# Redesigning a minibinder for ferredoxin

The target is ferredoxin from Synechococcales.

Target sequence: MGGELRERGVYVDEVTCIGCKNCAHVAPNTFTIEQEHGRSRAFSQNGDDEAVIQEAIDTCPVDCIHWVPYDELKQLEEKGSINKSAP

Starting minibinder: PSVHTVSLEEFIEALEKSGLSEEQLRRVKEAQAEMIEALKKGEPRKWKRFEFRNKKGNPIKIVFSVFPNELRITMANKDTGEVYMAELPN

Every structure and binding outcome here is a computed prediction, with no experimental measurement behind it.

## Design 1: Arg49Phe + Lys61Tyr

The model says Arg49Phe + Lys61Tyr greatly weakens the interface with the target. In the starting binder, which is the current lead, Arg49 on strand 2 rests against target Asp58. Lys61 on strand 3 hydrogen-bonds to the backbone of target Asp58 and Cys60, lies against Pro61 and forms a salt bridge with Asp63.

With aromatic rings at both positions, the model cannot settle on a bound arrangement. Removing positive charge from beside this acidic patch is a plausible cause, though the blame cannot be divided between the substitutions.

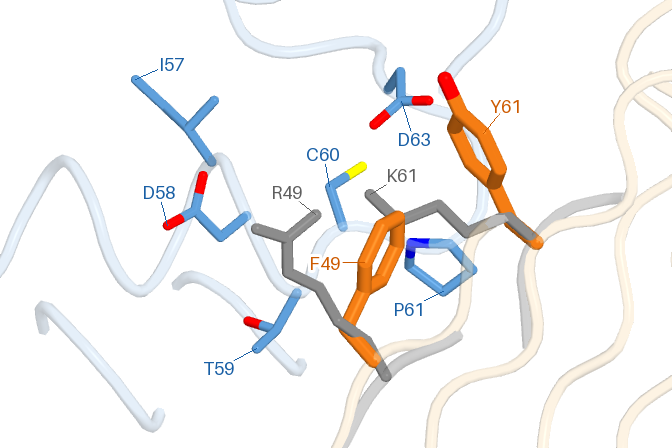
Lys61Tyr and Arg49Phe laid onto the earlier design's pose near target Asp58, Cys60, Pro61 and Asp63, with old side chains in gray, new ones in orange and target residues in blue. Only one of the repeated predictions is pictured each time, with dashes for its possible hydrogen bonds; some don't hold up in repeat predictions, and the text doesn't count them.

## Design 2: Val63Phe + Val83Tyr

It would seem that Val63Phe + Val83Tyr lowers predicted affinity. On strand 3, Phe63 keeps the valine's contact with target Thr59 and also reaches Asn22. On strand 5, where Val83 only grazes the target, Tyr83 lies against its Ile18, Pro61 and Val62.

The binder shifts, however. Its Arg45 and Ser65 gain hydrogen bonds to target His25, but Trp47 leaves target Thr59, Lys61 loses the backbone of target Asp58, and Ser65 lets go of target Asn22. The added bulk may push the binder out of a better fit.

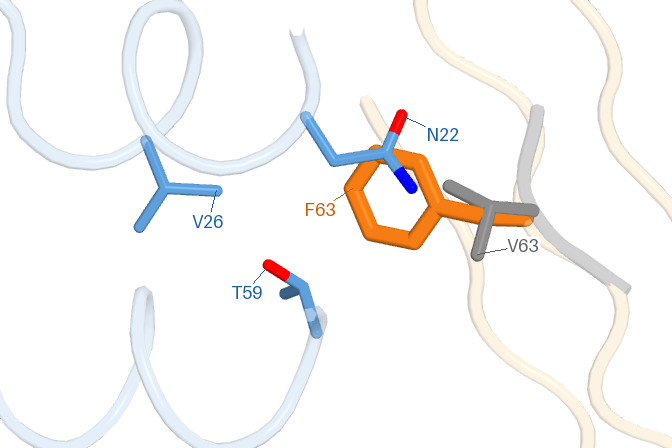
Val63Phe near target Asn22, Val26 and Thr59, with the old binder laid onto the new pose.

## Design 3: Arg72Tyr + Met85Glu

With Arg72Tyr + Met85Glu in place, the binder is predicted to roughly match the current lead. On strand 4, Arg72's hydrogen bond to the backbone of target Cys20 gives way to tyrosine packing against that residue. On strand 5, Met85 also touches Cys20, whereas Glu85 finds no lasting partner.

Meanwhile, binder Glu70 and Glu87 form salt bridges with target Lys21, which may offset the losses. The starting binder stays in the lead.

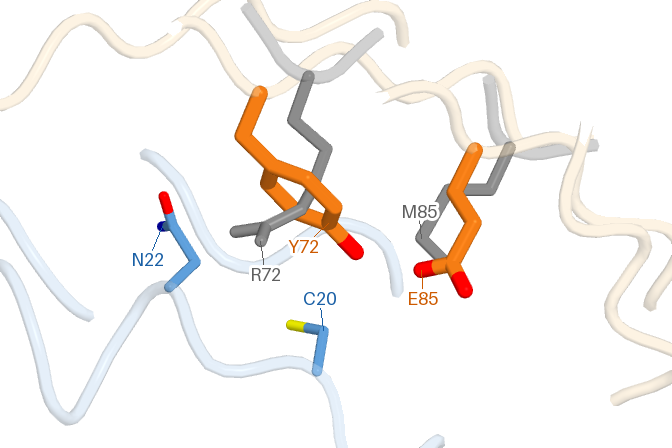
Arg72Tyr and Met85Glu beside target Cys20 and Asn22.

## Design 4: Val63Ala + Thr74Gly

The model says Val63Ala + Thr74Gly weakens the interface severely. In the current lead, Val63 sits against target Thr59, and Thr74 on strand 4 sits against target Pro61. With both trimmed, no reliable complex emerges.

These small, branched side chains suit a β-strand and probably provide a close fit. Glycine may also loosen the strand itself, although neither substitution is tested alone.

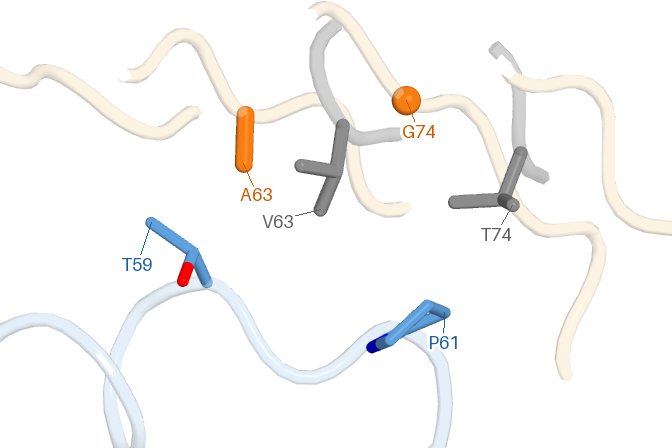
Val63Ala and Thr74Gly with target Thr59 and Pro61.

## Design 5: Arg72His + Lys78His

Arg72His + Lys78His seems to leave predicted affinity about where it was. His72 preserves the hydrogen bond to the backbone of target Cys20. In a binder loop, His78 gives up the lysine's salt bridge with target Asp63, but hydrogen-bonds to the backbone of Pro61 and nestles against Val62 and Asp63. Binder Val63 also picks up target Pro61.

Neither position appears to need a full positive charge, and the lead is unchanged.

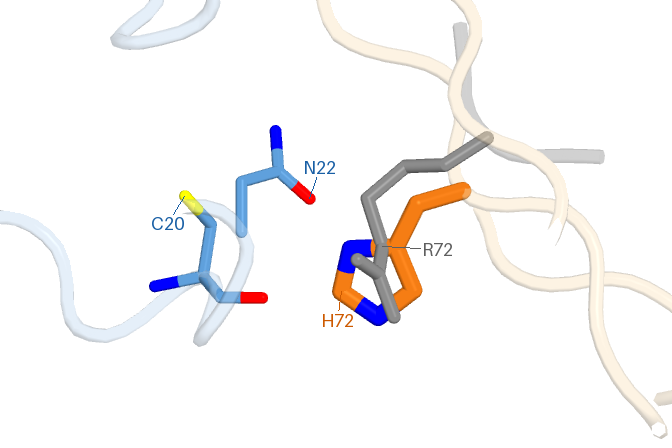
Arg72His next to target Cys20 and Asn22.

## Design 6: Ser65Asp + Arg72Tyr

With Ser65Asp + Arg72Tyr, the binder is expected to perform about as well as the current lead. On strand 3, Asp65 keeps the serine's hydrogen bond to target Asn22 and adds packing against it. Tyr72 leaves target Cys20 to lean on and hydrogen-bond with His25, while binder Arg49 gains a salt bridge with target Asp58.

Tyrosine at 72 finds a different partner than in design 3, suggesting that this position has room to adapt. The pair is not carried forward.

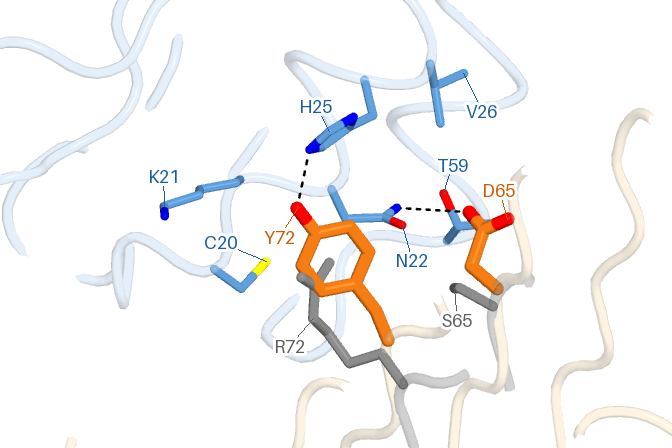
Arg72Tyr and Ser65Asp among target residues including Cys20, Asn22 and His25.

## Design 7: Pro1Phe + Arg72Leu

The model says Pro1Phe + Arg72Leu leaves the interface about as strong as before. At the binder's N-terminus, Pro1 touches target Thr16 and Ile18; Phe1 keeps Thr16 and exchanges Ile18 for Val62. Leu72 has no side-chain hydrogen-bond donor, and instead rests against target Cys20 and Asn22.

Both look like even trades, so the starting binder remains the lead.

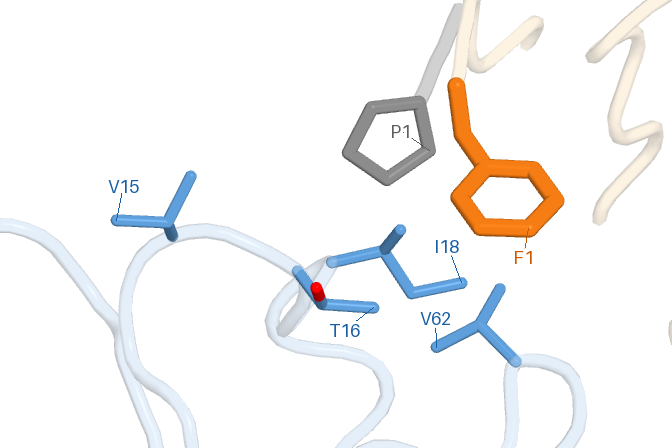
Pro1Phe near target Val15, Thr16, Ile18 and Val62.

## Design 8: Val63Gln

It would seem that Val63Gln lowers modelled affinity. Gln63 still touches target Thr59, but binder Lys61, its neighbor along the strand, loses its hydrogen bond to the backbone of target Asp58.

Because this substitution comes alone, it shows that the model prefers valine here. The same Lys61 bond disappears in design 2, so a larger side chain at 63 may disturb the lysine's placement.

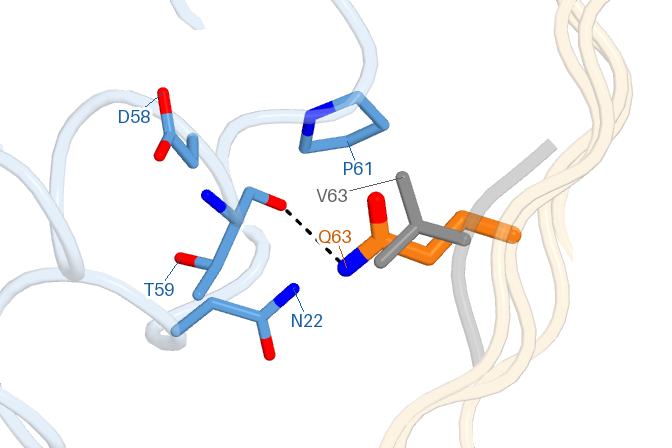
Val63Gln with target Asn22, Asp58, Thr59 and Pro61.

## Design 9: Arg45Phe + Arg49Lys

With Arg45Phe + Arg49Lys in place, the binder is predicted to be level with the current lead. From its loop, Arg45 touches target Val26, hydrogen-bonds to its backbone and forms a salt bridge with Glu55. Phe45 retains only the Val26 packing. Lys49 stays against target Asp58 and adds a salt bridge to it.

That gain may balance the losses at 45, and it fits a preference for positive charge at 49. Neither substitution is kept.

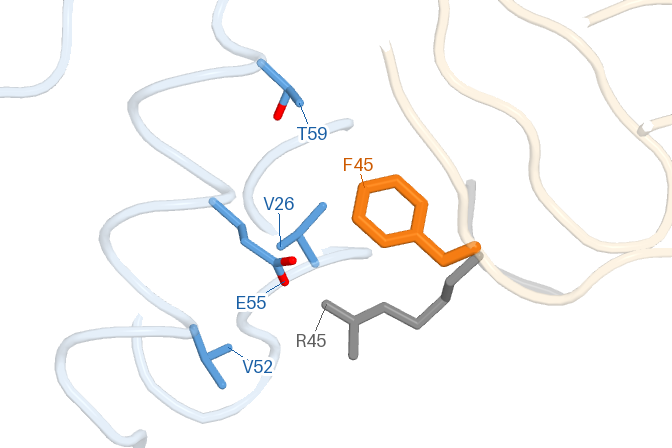
Arg45Phe near target Val26, Val52, Glu55 and Thr59.

## Design 10: Arg49Leu + Val63Ser

The model says Arg49Leu + Val63Ser weakens the interface. Leu49 still lies against target Asp58 but offers no charge to complement it. Ser63 only brushes target Asn22 and Thr59, where valine sits firmly against Thr59.

Either could be responsible. Designs with larger and smaller residues at 63 have now fallen behind, hinting that valine is about the size this spot accommodates.

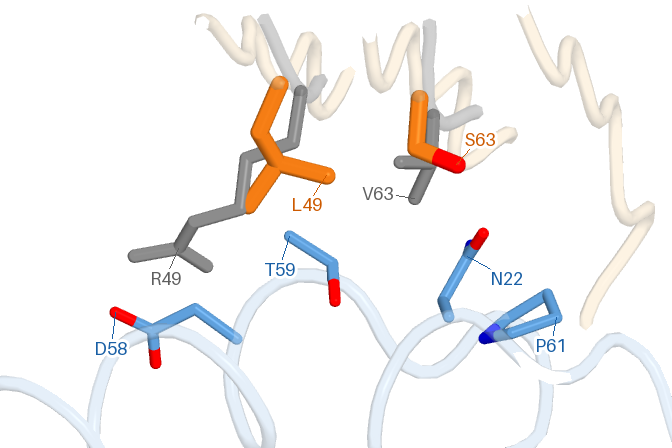
Arg49Leu and Val63Ser with target Asn22, Asp58, Thr59 and Pro61.

## Design 11: Trp47Ser + Lys61Ile

Trp47Ser + Lys61Ile appears to reduce predicted affinity. On strand 2, Trp47 covers target Val26 and Thr59, while serine hardly reaches Thr59. Ile61 keeps the contact with target Pro61 but loses the lysine's backbone hydrogen bonds and its salt bridge to Asp63.

Binder Arg49 steps in, bonding to the backbone of target Cys60 and pairing with Asp63, and Arg45 settles against target Glu55. This partial replacement suggests that the Cys60 and Asp63 patch attracts a positive group, but it does not make up the deficit.

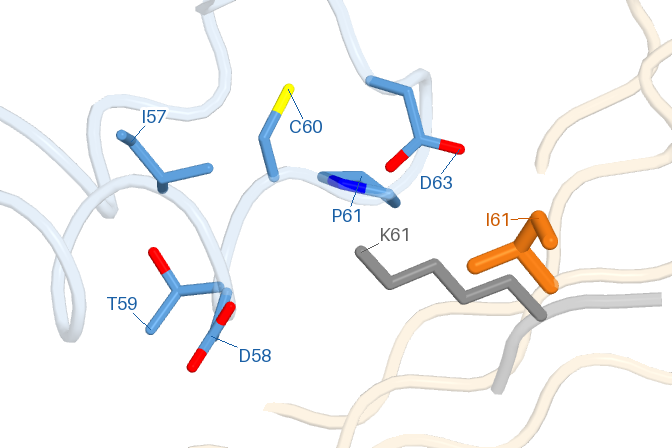
Lys61Ile beside target residues including Asp58, Cys60, Pro61 and Asp63.

## Design 12: Arg49Glu + Met85Phe

With Arg49Glu + Met85Phe, the binder is predicted to fall far behind the current lead. The model finds no dependable way to dock it, so there are no new contacts to inspect.

Glu49 puts a negative charge where arginine faces target Asp58, making repulsion a likely contributor. Phe85 replaces the flexible methionine beside target Cys20 with a rigid ring, which could add to the damage.

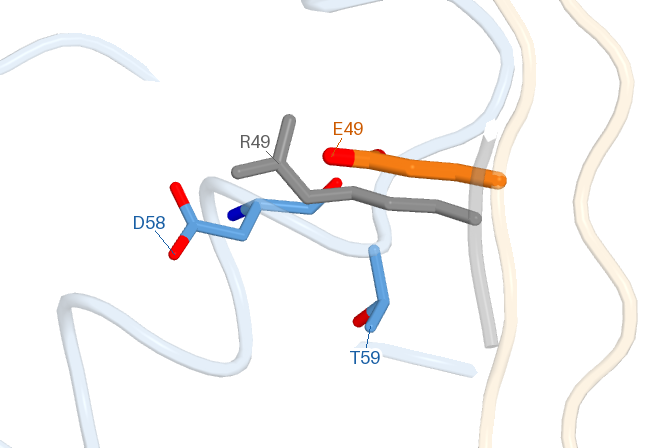
Arg49Glu with target Asp58 and Thr59.

## Design 13: Ser65Asp + Met85His

The model says Ser65Asp + Met85His weakens the interface. Asp65 maintains the hydrogen bond to target Asn22, and binder Arg49 again gains a salt bridge with target Asp58. His85, however, makes only glancing contact with target Cys20.

Since Ser65Asp is tolerated in design 6, suspicion falls on the loss of methionine packing. Design 3 loses that packing without penalty, but it gains salt bridges to target Lys21 that may compensate.

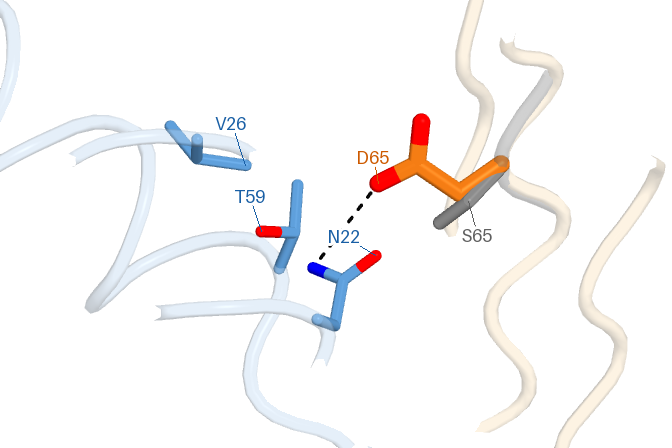
Ser65Asp near target Asn22, Val26 and Thr59.

## Design 14: Arg72Gln

It would seem that Arg72Gln raises predicted affinity. Glutamine keeps the hydrogen bond to the backbone of target Cys20 with a shorter, neutral side chain, and binder Arg49 forms a salt bridge with target Asp58.

The contacts do not fully explain the gain: His72 makes the same hydrogen bond in design 5, and the salt bridge appears in designs 6 and 13, none of which improves. Arg72Gln is carried forward as the current lead.

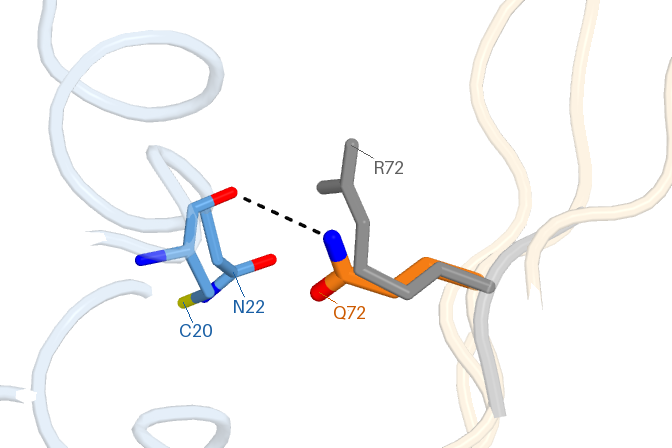
Arg72Gln beside target Cys20 and Asn22.

## Design 15: Val66Leu + Lys78Leu

With Val66Leu + Lys78Leu added, the binder is predicted to outperform the current lead. Leu78 exchanges the lysine's salt bridge with target Asp63 for nonpolar contact with target Val62. Position 66, on strand 3, has no consistent contact with the target as either valine or leucine.

Leucine is a natural partner for Val62, though an indirect contribution from Leu66 cannot be excluded. Both substitutions join Arg72Gln in the lead.

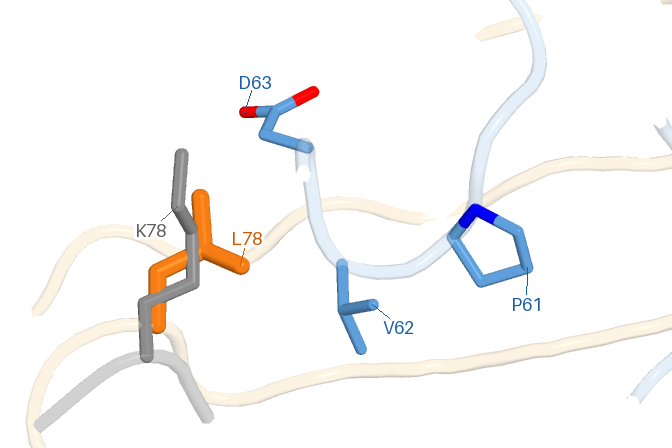
Lys78Leu with target Pro61, Val62 and Asp63.

## Design 16: Glu51Arg + Phe67His

The model says Glu51Arg + Phe67His strengthens the interface further. On strand 2, Glu51 has no stable partner on the target, whereas Arg51 forms a salt bridge with its Asp63. On strand 3, Phe67 lies against target Asn22, His25 and Val26; His67 keeps His25, gives up Val26 and hydrogen-bonds to Asn22. Binder Arg49 loses a hydrogen bond that it makes to the backbone of target Asp58 in the current lead.

Both new side chains complement their polar partners, so either or both may supply the gain. The pair is kept.

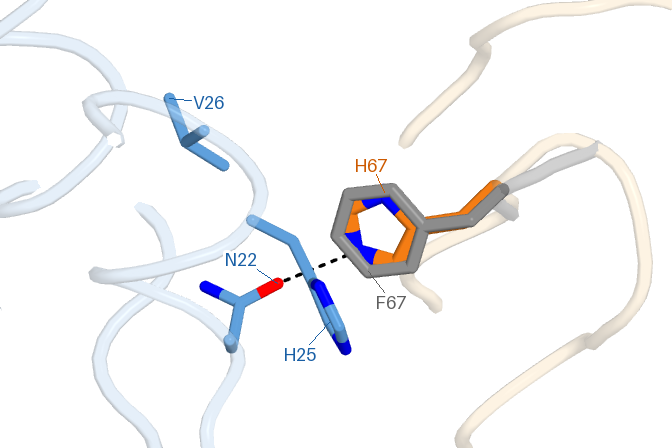
Phe67His near target Asn22, His25 and Val26.

## The final binder

Design 16 is the best overall, carrying Glu51Arg + Val66Leu + Phe67His + Arg72Gln + Lys78Leu. It is predicted to bind far better than the starting binder, and the model is confident in its interface.

Final sequence: PSVHTVSLEEFIEALEKSGLSEEQLRRVKEAQAEMIEALKKGEPRKWKRFRFRNKKGNPIKIVFSLHPNELQITMANLDTGEVYMAELPN

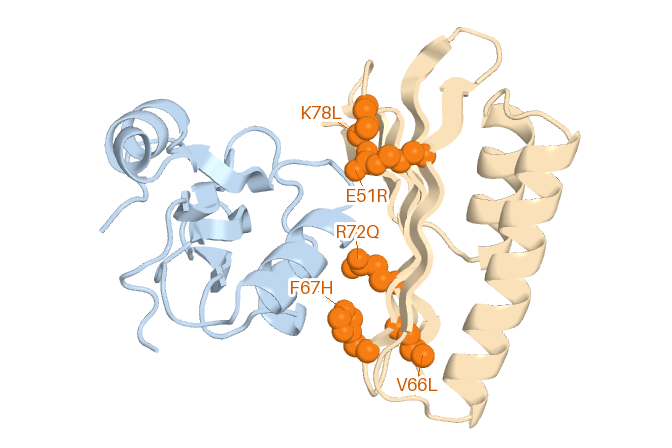
The final complex, with the target in pale blue, the binder in pale orange and side chains that differ from the start as orange spheres.

## What this ferredoxin wants from a binder

The predictions favor positive side chains facing the target's acidic residues. Binder Arg45 pairs with Glu55, Arg49 with Asp58, and Arg51 and Lys61 with Asp63. Lys61 also hydrogen-bonds to the target backbone at Asp58 and Cys60.

They also favor a close fit around target Thr59 and Pro61, supplied by binder Trp47, Val63 and Thr74. Nonpolar contacts extend the interface, with binder Leu78 on target Val62 and binder Pro1, Val3 and Val83 on target Ile18. Around target Cys20, Asn22 and His25, the favored design uses the hydrogen-bonding side chains of Ser65, His67 and Gln72. Position 72 tolerates several residues, and glutamine is the one predicted to help.

The predictions argue against removing the positive charge at binder positions 49 or 61, replacing Val63, or shrinking Trp47 or Thr74. They also suggest caution with rings at position 85. Of these warnings, only the one for Val63 is backed by a substitution tested alone; the rest are inferred from pairs.